# Fitting a minibinder to phosphopantetheine adenylyltransferase

The site on phosphopantetheine adenylyltransferase from Lentilactobacillus posed a problem of mixed chemistry. Leucine and isoleucine side chains on its helices lay among hydroxyls, amides and basic groups, so a binder had to cover nonpolar surface without stranding the polar atoms nearby. Burying a polar group costs it its water, and the interface has to make up for that.

Target sequence: MTKALYAGSFDPITFGHIDVIKRASRIFDKVYVAISINTHKHALFTDEERAEFARQALNQLPNVDVVVSEELTVQLAHSLGATVLVRGVRGGSDLDSEMSIAGLNEKLADDIQTIFIPTAANYRDLSSSMIKEIAKFHGDVSKFVPGPVAQALNDKYQQ

Starting binder, a 63-residue miniprotein: MEEITKNEFQRYFDMVVDGGPEFEYEGNVTRVHYEDEDGDSITIALEEEPDGRLRFFLELRRR

A model of the two together, with the target as the first chain:
Amino acid sequence: MTKALYAGSFDPITFGHIDVIKRASRIFDKVYVAISINTHKHALFTDEERAEFARQALNQLPNVDVVVSEELTVQLAHSLGATVLVRGVRGGSDLDSEMSIAGLNEKLADDIQTIFIPTAANYRDLSSSMIKEIAKFHGDVSKFVPGPVAQALNDKYQQ
Amino acid sequence: MEEITKNEFQRYFDMVVDGGPEFEYEGNVTRVHYEDEDGDSITIALEEEPDGRLRFFLELRRR
Repeated sequence: MTKALYAGSFDPITFGHIDVIKRASRIFDKVYVAISINTHKHALFTDEERAEFARQALNQLPNVDVVVSEELTVQLAHSLGATVLVRGVRGGSDLDSEMSIAGLNEKLADDIQTIFIPTAANYRDLSSSMIKEIAKFHGDVSKFVPGPVAQALNDKYQQ
Repeated sequence: MEEITKNEFQRYFDMVVDGGPEFEYEGNVTRVHYEDEDGDSITIALEEEPDGRLRFFLELRRR
């Protein structure tokens, strides 16, 4: 039985994230989606908001659990019995950065492996930062995020 | 740079990892640098000793 952890800010969760999580759920017996509380001071949504977005988006996947934790990523993986960290990869330069992240995590905890899942081609250029930028200028984000997330983004940038 | 614990290093790493930090490798040292929109920066470093022991460092800079 293999458990995986997908940790991140998810500020907000996007269809790109959801695609990766769905694919991971077909590979692993359990997937934990961890909403990082330890975010930099510029998070748009609170950790409670981010967790709720994720739970709503993922509630149909019986082997996926959303967790909110103050534990550091490696410590959380150990606490949950997860031996795999999952990350999505969108392209070549993204892969270089992700390889560096994986290498550093391996030095910090050598009993945990990183696995990369390629993002579907139609989400390759999709990021939470880009989606926030689109919403800030009143663009339509409904193709990139779940309905509740799109509504929350619109509410944040009224005017 | 100030020497910090492994847990403190992991905290800063987790804090910046999704923000697109820059990685720099120099010999036995890995540096991770992140600069936010305000110009404030976090630099953390991991140094691997010949015996495999790790040392961790931090530099915070406000703009």

Every structure and binding change described here came from a computational model, and none was observed in an experiment.

The starting binder presented a helix and a sheet. Its F9, F13 and V17 on the helix, with F23, L46 and F56 on the strands, covered the target's I101, L104 and L108. Around them, binder carboxylates paired with the target's K41, R87 and K107. Each mutant was compared with the reference, meaning the best design up to that point. All mutations were in the binder.

## The rim of the nonpolar patch

K6R, early in the binder's helix, left the modelled interaction essentially unchanged. The lysine had packed against target L108 and hydrogen bonded to its backbone, whereas arginine kept only the hydrogen bond. Either long, basic side chain could apparently reach that backbone, and the reference retained K6.

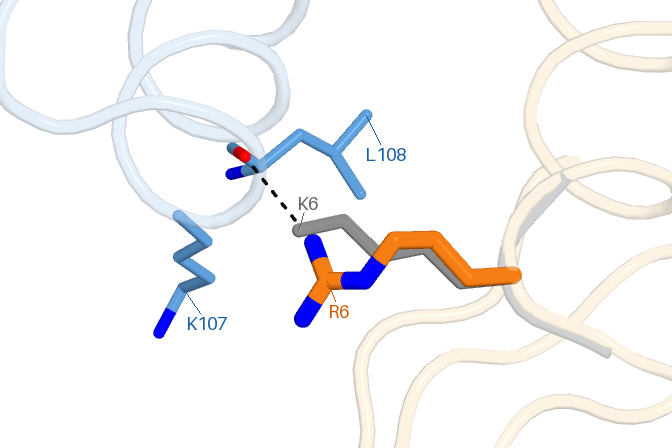
K6R is shown beside target K107 and L108, with the old side chain in gray, the new one in orange and target residues in blue. These views use one predicted model apiece and draw its polar contacts as dashes; some don't hold up in repeat predictions, and the text doesn't count them.

Y25H, on the first strand, gave a predicted gain. Histidine hydrogen bonded to target S100, just as tyrosine had. Elsewhere, binder T30 came to rest on target L104, while binder F9 left L104 and binder M15 left target H40. The smaller ring may have let the sheet settle differently while still satisfying the serine, though the contacts offered no clear cause. This mutant became the reference.

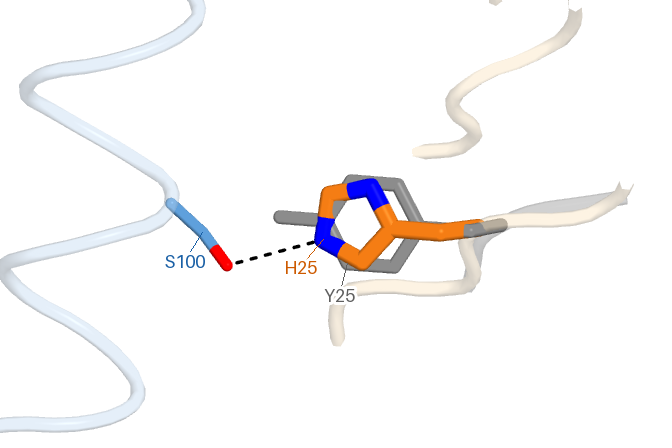
Y25H is shown with target S100.

## The sheet over the target helix

F23I with E48N made the modelled interaction much weaker. On the first strand, the phenyl ring had spanned target S100, I101 and L104, but isoleucine reached only S100. On the third, the glutamate's salt bridge to target K107 gave way to an asparagine with no lasting contact. Nonpolar cover and a charge pair disappeared together, so either could have been responsible. Neither mutation was kept.

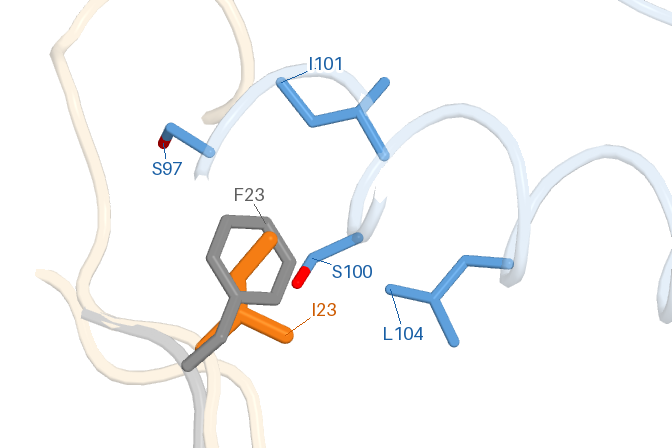
F23I is shown against target S97, S100, I101 and L104.

N7H in the helix, combined with V32L on the second strand, was far inferior by the score. Locally, both seemed to fit more closely. The asparagine had only grazed target L72 and Q75, while histidine packed on L72 and hydrogen bonded to Q75. Leucine likewise firmed up the valine's faint contact with target L104, and binder F13 reached target N105 and L108. However, binder D18 lost its salt bridge to target R87, and binder F23 slipped off L104. The added bulk may have displaced more valuable interactions, and the pair was dropped.

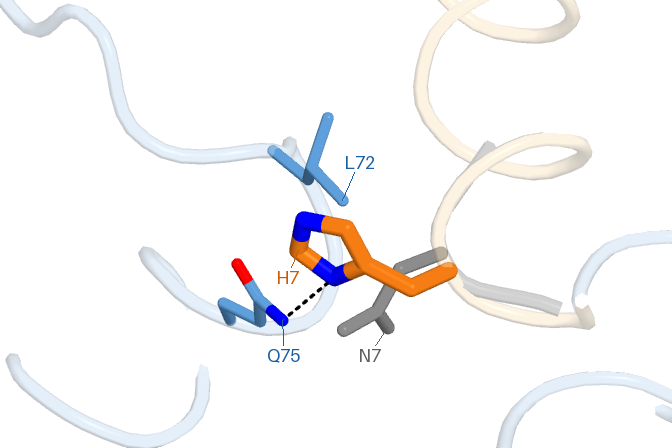
N7H is shown beside target L72 and Q75.

With V32I alone, the design was expected to be a weaker binder. Isoleucine came no closer to packing on target L104 than valine had. Although binder F9 regained L104, binder F23 and T30 both lost it, and binder L46 came away from target K107. Both enlargements at position 32 had thus coincided with F23 leaving L104, suggesting that extra volume here disturbed the seating of the sheet. V32 stayed.

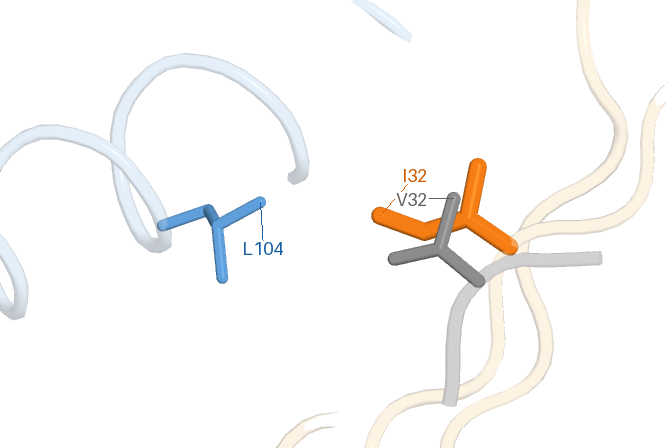
V32I is shown near target L104.

## Around L104 and L108

K6R, now tested with H25 in place, again scored level with the reference. Arginine once more held the hydrogen bond to the backbone of target L108 and gave up the lysine's packing on that residue. Binder M15 recovered its contact with target H40, to no evident benefit, and lysine was retained.

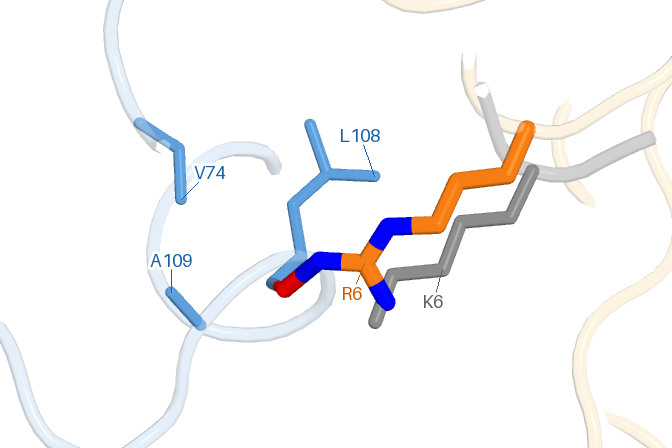
K6R is shown among target V74, L108 and A109.

G19E together with T30V strengthened the modelled interaction. In the loop after the helix, glycine had made no consistent contact, and glutamate only brushed target S9. On the second strand, valine packed on target L104 as threonine had. Binder M15 returned to target H40, while binder D18 lost its hydrogen bond to the backbone of target S9. Valine is nearly threonine's shape, with a methyl in place of the hydroxyl, which plausibly suited a leucine neighbor. The two mutations were not tested separately, however, and both passed into the new reference.

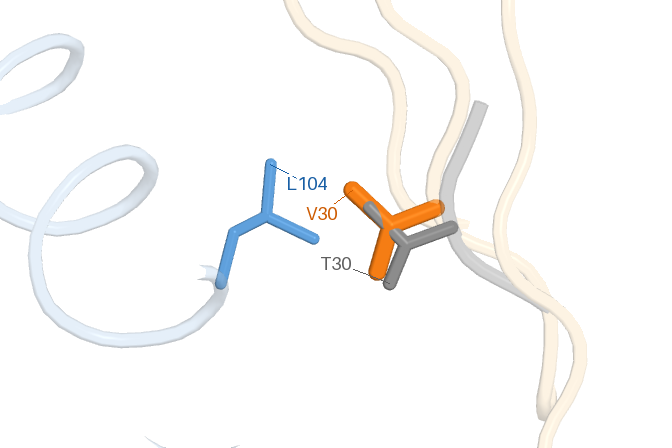
T30V is shown against target L104.

F13Y, in the middle of the helix, brought a large predicted loss. Tyrosine kept the phenylalanine's packing on target I101 and L104 and added a hydrogen bond to the backbone of I101. Binder D40 also gained a salt bridge to target K41. The extra interactions made the result hard to read from contacts alone. Most likely this nonpolar spot tolerated a hydroxyl poorly, since a hydrogen bond need not repay the cost of burial or crowding. F13 was kept.

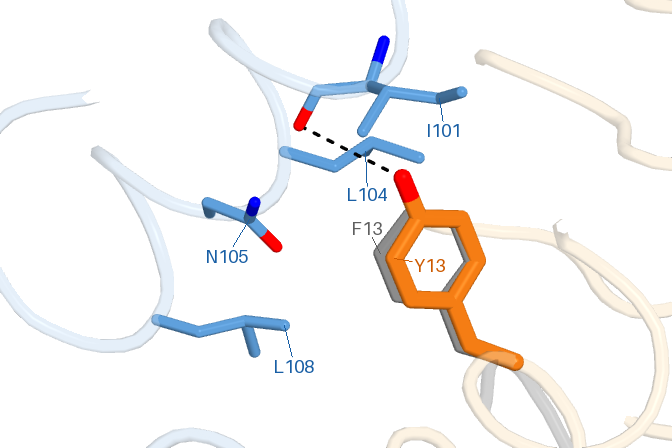
F13Y is shown among target I101, L104, N105 and L108.

## K107 and the H40 loop

E19Q with E48D produced neither a predicted gain nor a loss. Glutamine skimmed target S9 much as glutamate had, and the shorter aspartate preserved the salt bridge to target K107 while also packing against it. Binder M15 picked up target N38, binder D18 regained the backbone of target S9, and binder D36 paired with target K41. Unless opposing effects cancelled, the charge at 19 mattered little and either acid served at 48. The reference stood.

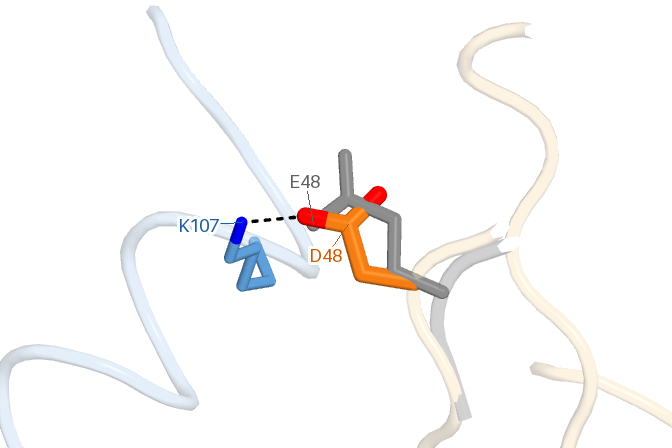
E48D is shown beside target K107.

The double mutant M15F and V30F was expected to be a much weaker binder. In the helix, phenylalanine packed on target H40 as methionine had. On the sheet, the new ring kept the valine's contact with target L104 and extended to K107. Meanwhile, binder H25 lost its hydrogen bond to target S100, and binder Q10 left target L108. One or both rings were probably too bulky to sit there without shifting their neighbors, and neither was carried forward.

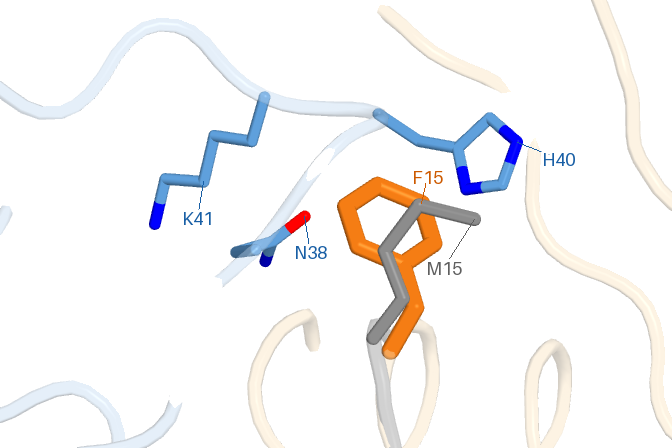
M15F is shown with target N38, H40 and K41.

L46R, on the third strand, weakened the modelled interaction sharply. Arginine packed on target L104 and K107, the same partners leucine had. Binder F9 gained L104 and binder D40 paired with target K41, while binder N7 lost its hydrogen bond to target Q75. The likelier explanation lay in the charge, since a cation now sat against a leucine and beside a positive lysine. L46 remained.

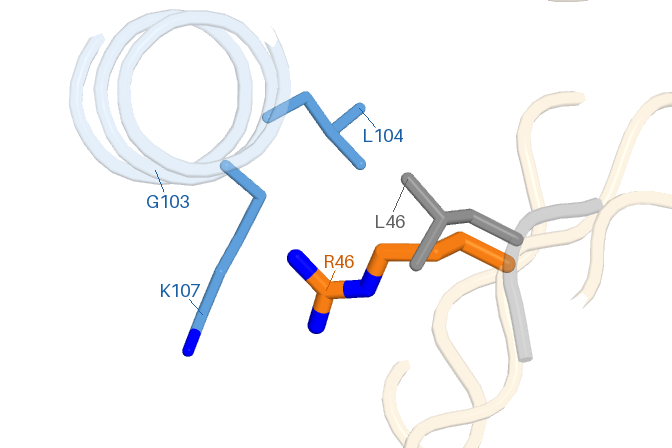
L46R is shown beside target G103, L104 and K107.

## Along the binder helix

Q10H made no appreciable difference by the score. Glutamine had packed on target L72 and L108. Histidine did the same, also reached T73 and V74, and hydrogen bonded to the backbone of T73. Binder F56 lost target L108, which may have offset those additions, and the reference kept Q10.

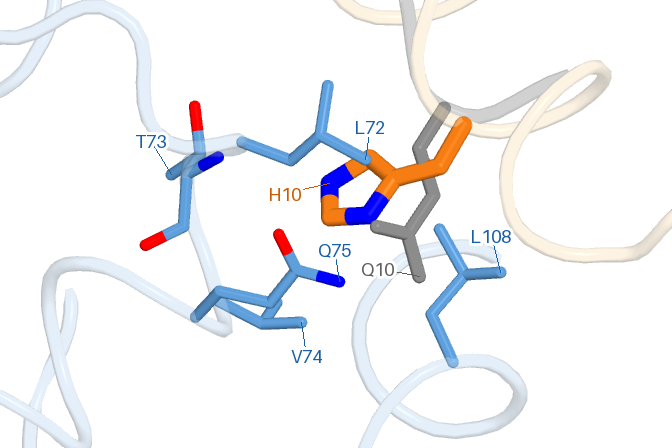
Q10H is shown among target L72, T73, V74, Q75 and L108.

Combining F13H with D18Q led to a steep predicted loss. Histidine still lay on target I101 and L104, but with a smaller, more polar ring than phenylalanine's. Just past the helix, glutamine traded the aspartate's salt bridge to target R87 for packing on target G8. The result agreed with a preference for nonpolar chemistry at 13, although the missing charge pair could also have accounted for it. Both mutations were discarded.

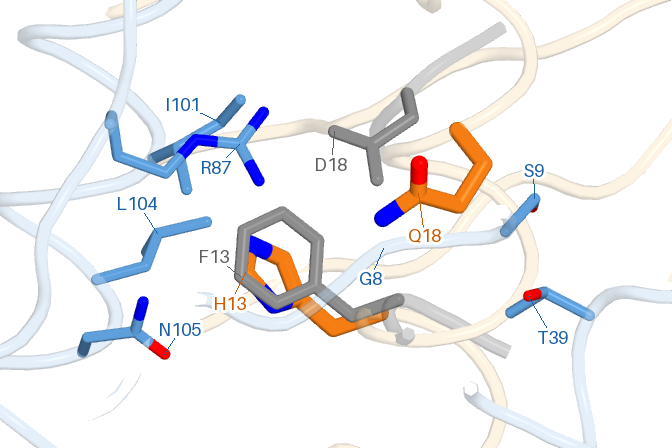
F13H and D18Q are shown with target G8, S9, T39, R87, I101, L104 and N105.

F13P was also markedly inferior by the score. The model could not place this mutant on the target with confidence, so its contacts could not be interpreted. Proline removed the ring that had covered target I101 and L104 and, lacking a backbone NH, probably disrupted the helix too. Phenylalanine stayed.

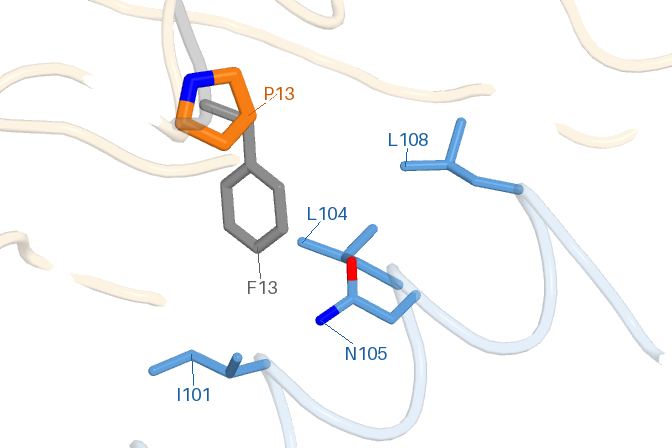
F13P is shown laid onto the earlier design's pose, with target I101, L104, N105 and L108.

D14Y, at the next helical position, was expected to make a stronger binder. Aspartate had hydrogen bonded to both the side chain and backbone of target T73. Tyrosine gave up those bonds, packed on target L72, T73 and N105, and hydrogen bonded to N105. In addition, binder F13 reached target L108, binder M15 reached target N38, and binder D36 paired with target K41. This mixed surface seemed to suit a ring with a polar tip better than a short carboxylate, which is costly to strip of water. The mutant became the reference.

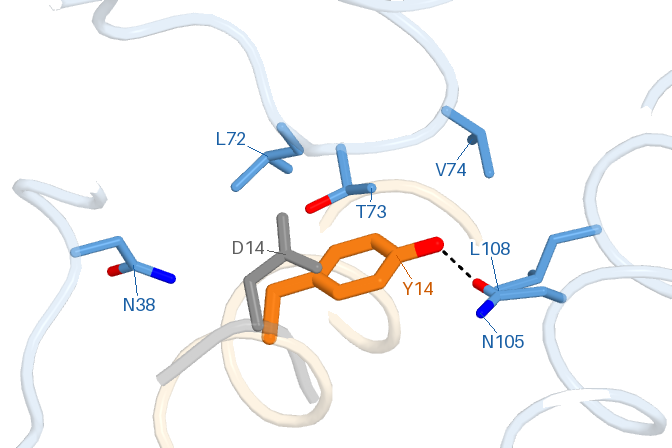
D14Y is shown among target N38, L72, T73, V74, N105 and L108.

With M15S, the modelled interaction was about as strong as before. Serine kept the methionine's packing on target N38, T39 and H40, and a hydrogen bond formed between its backbone and that of H40. Binder E19 packed and formed a salt bridge with target K41, while binder D36 and D38 lost their salt bridges to it. A long side chain thus appeared unnecessary here, but with no advantage to serine, M15 was retained.

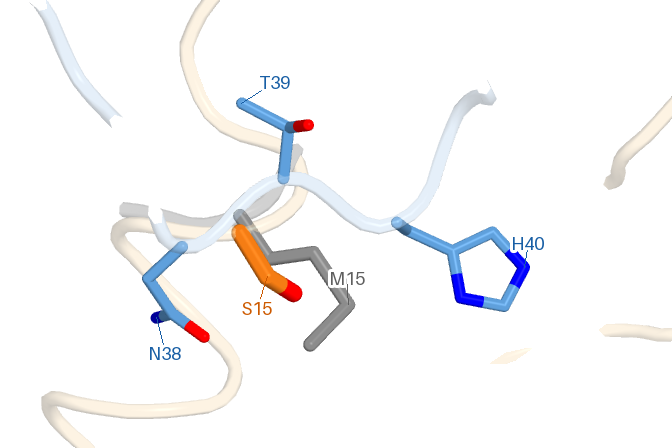
M15S is shown beside target N38, T39 and H40.

## The assembled interface

The best design overall carried D14Y, G19E, Y25H and T30V. It was expected to be a far stronger binder than the starting design, and its interface was predicted with confidence.

Final sequence: MEEITKNEFQRYFYMVVDEGPEFEHEGNVVRVHYEDEDGDSITIALEEEPDGRLRFFLELRRR

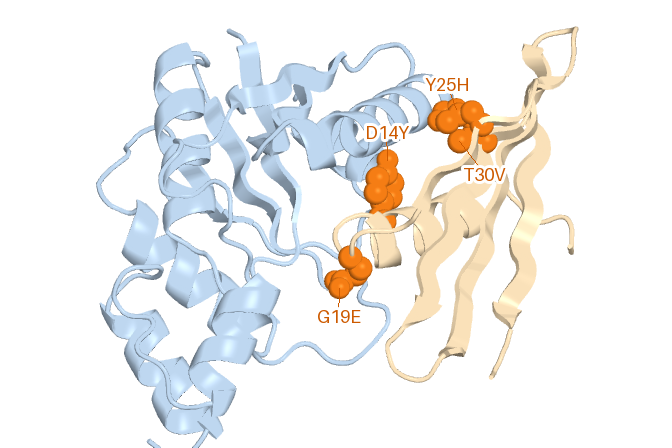
The whole final complex is shown with the target in pale blue, the binder in pale orange and the side chains that differ from the start as orange spheres.

## What the target asked of a binder

The predictions favored nonpolar cover over target I101, L104 and L108. The clearest preferences were phenylalanine at binder position 13 and leucine at 46, supported in the model by F9, V17, F23 and F56. Small valines suited 30 and 32, though the evidence at 30 came only from paired mutations.

At the rim, they favored tyrosine at binder position 14, lying on target L72 and T73 and bonding to N105, and histidine at 25 facing target S100. The best design also kept binder acids at 18, at 36 and 38, and at 48, opposite target R87, K41 and K107 respectively, although none was tested alone. Binder positions 6, 10 and 15 each accepted a substitute with little predicted effect.

The changes to avoid were polar rings or proline at 13, a positive charge at 46, and added bulk at 32 or at 15 and 30 together. Extra contacts alone were a poor guide, and the predictions appeared to reward them only when the chemistry matched and the nonpolar center stayed well seated.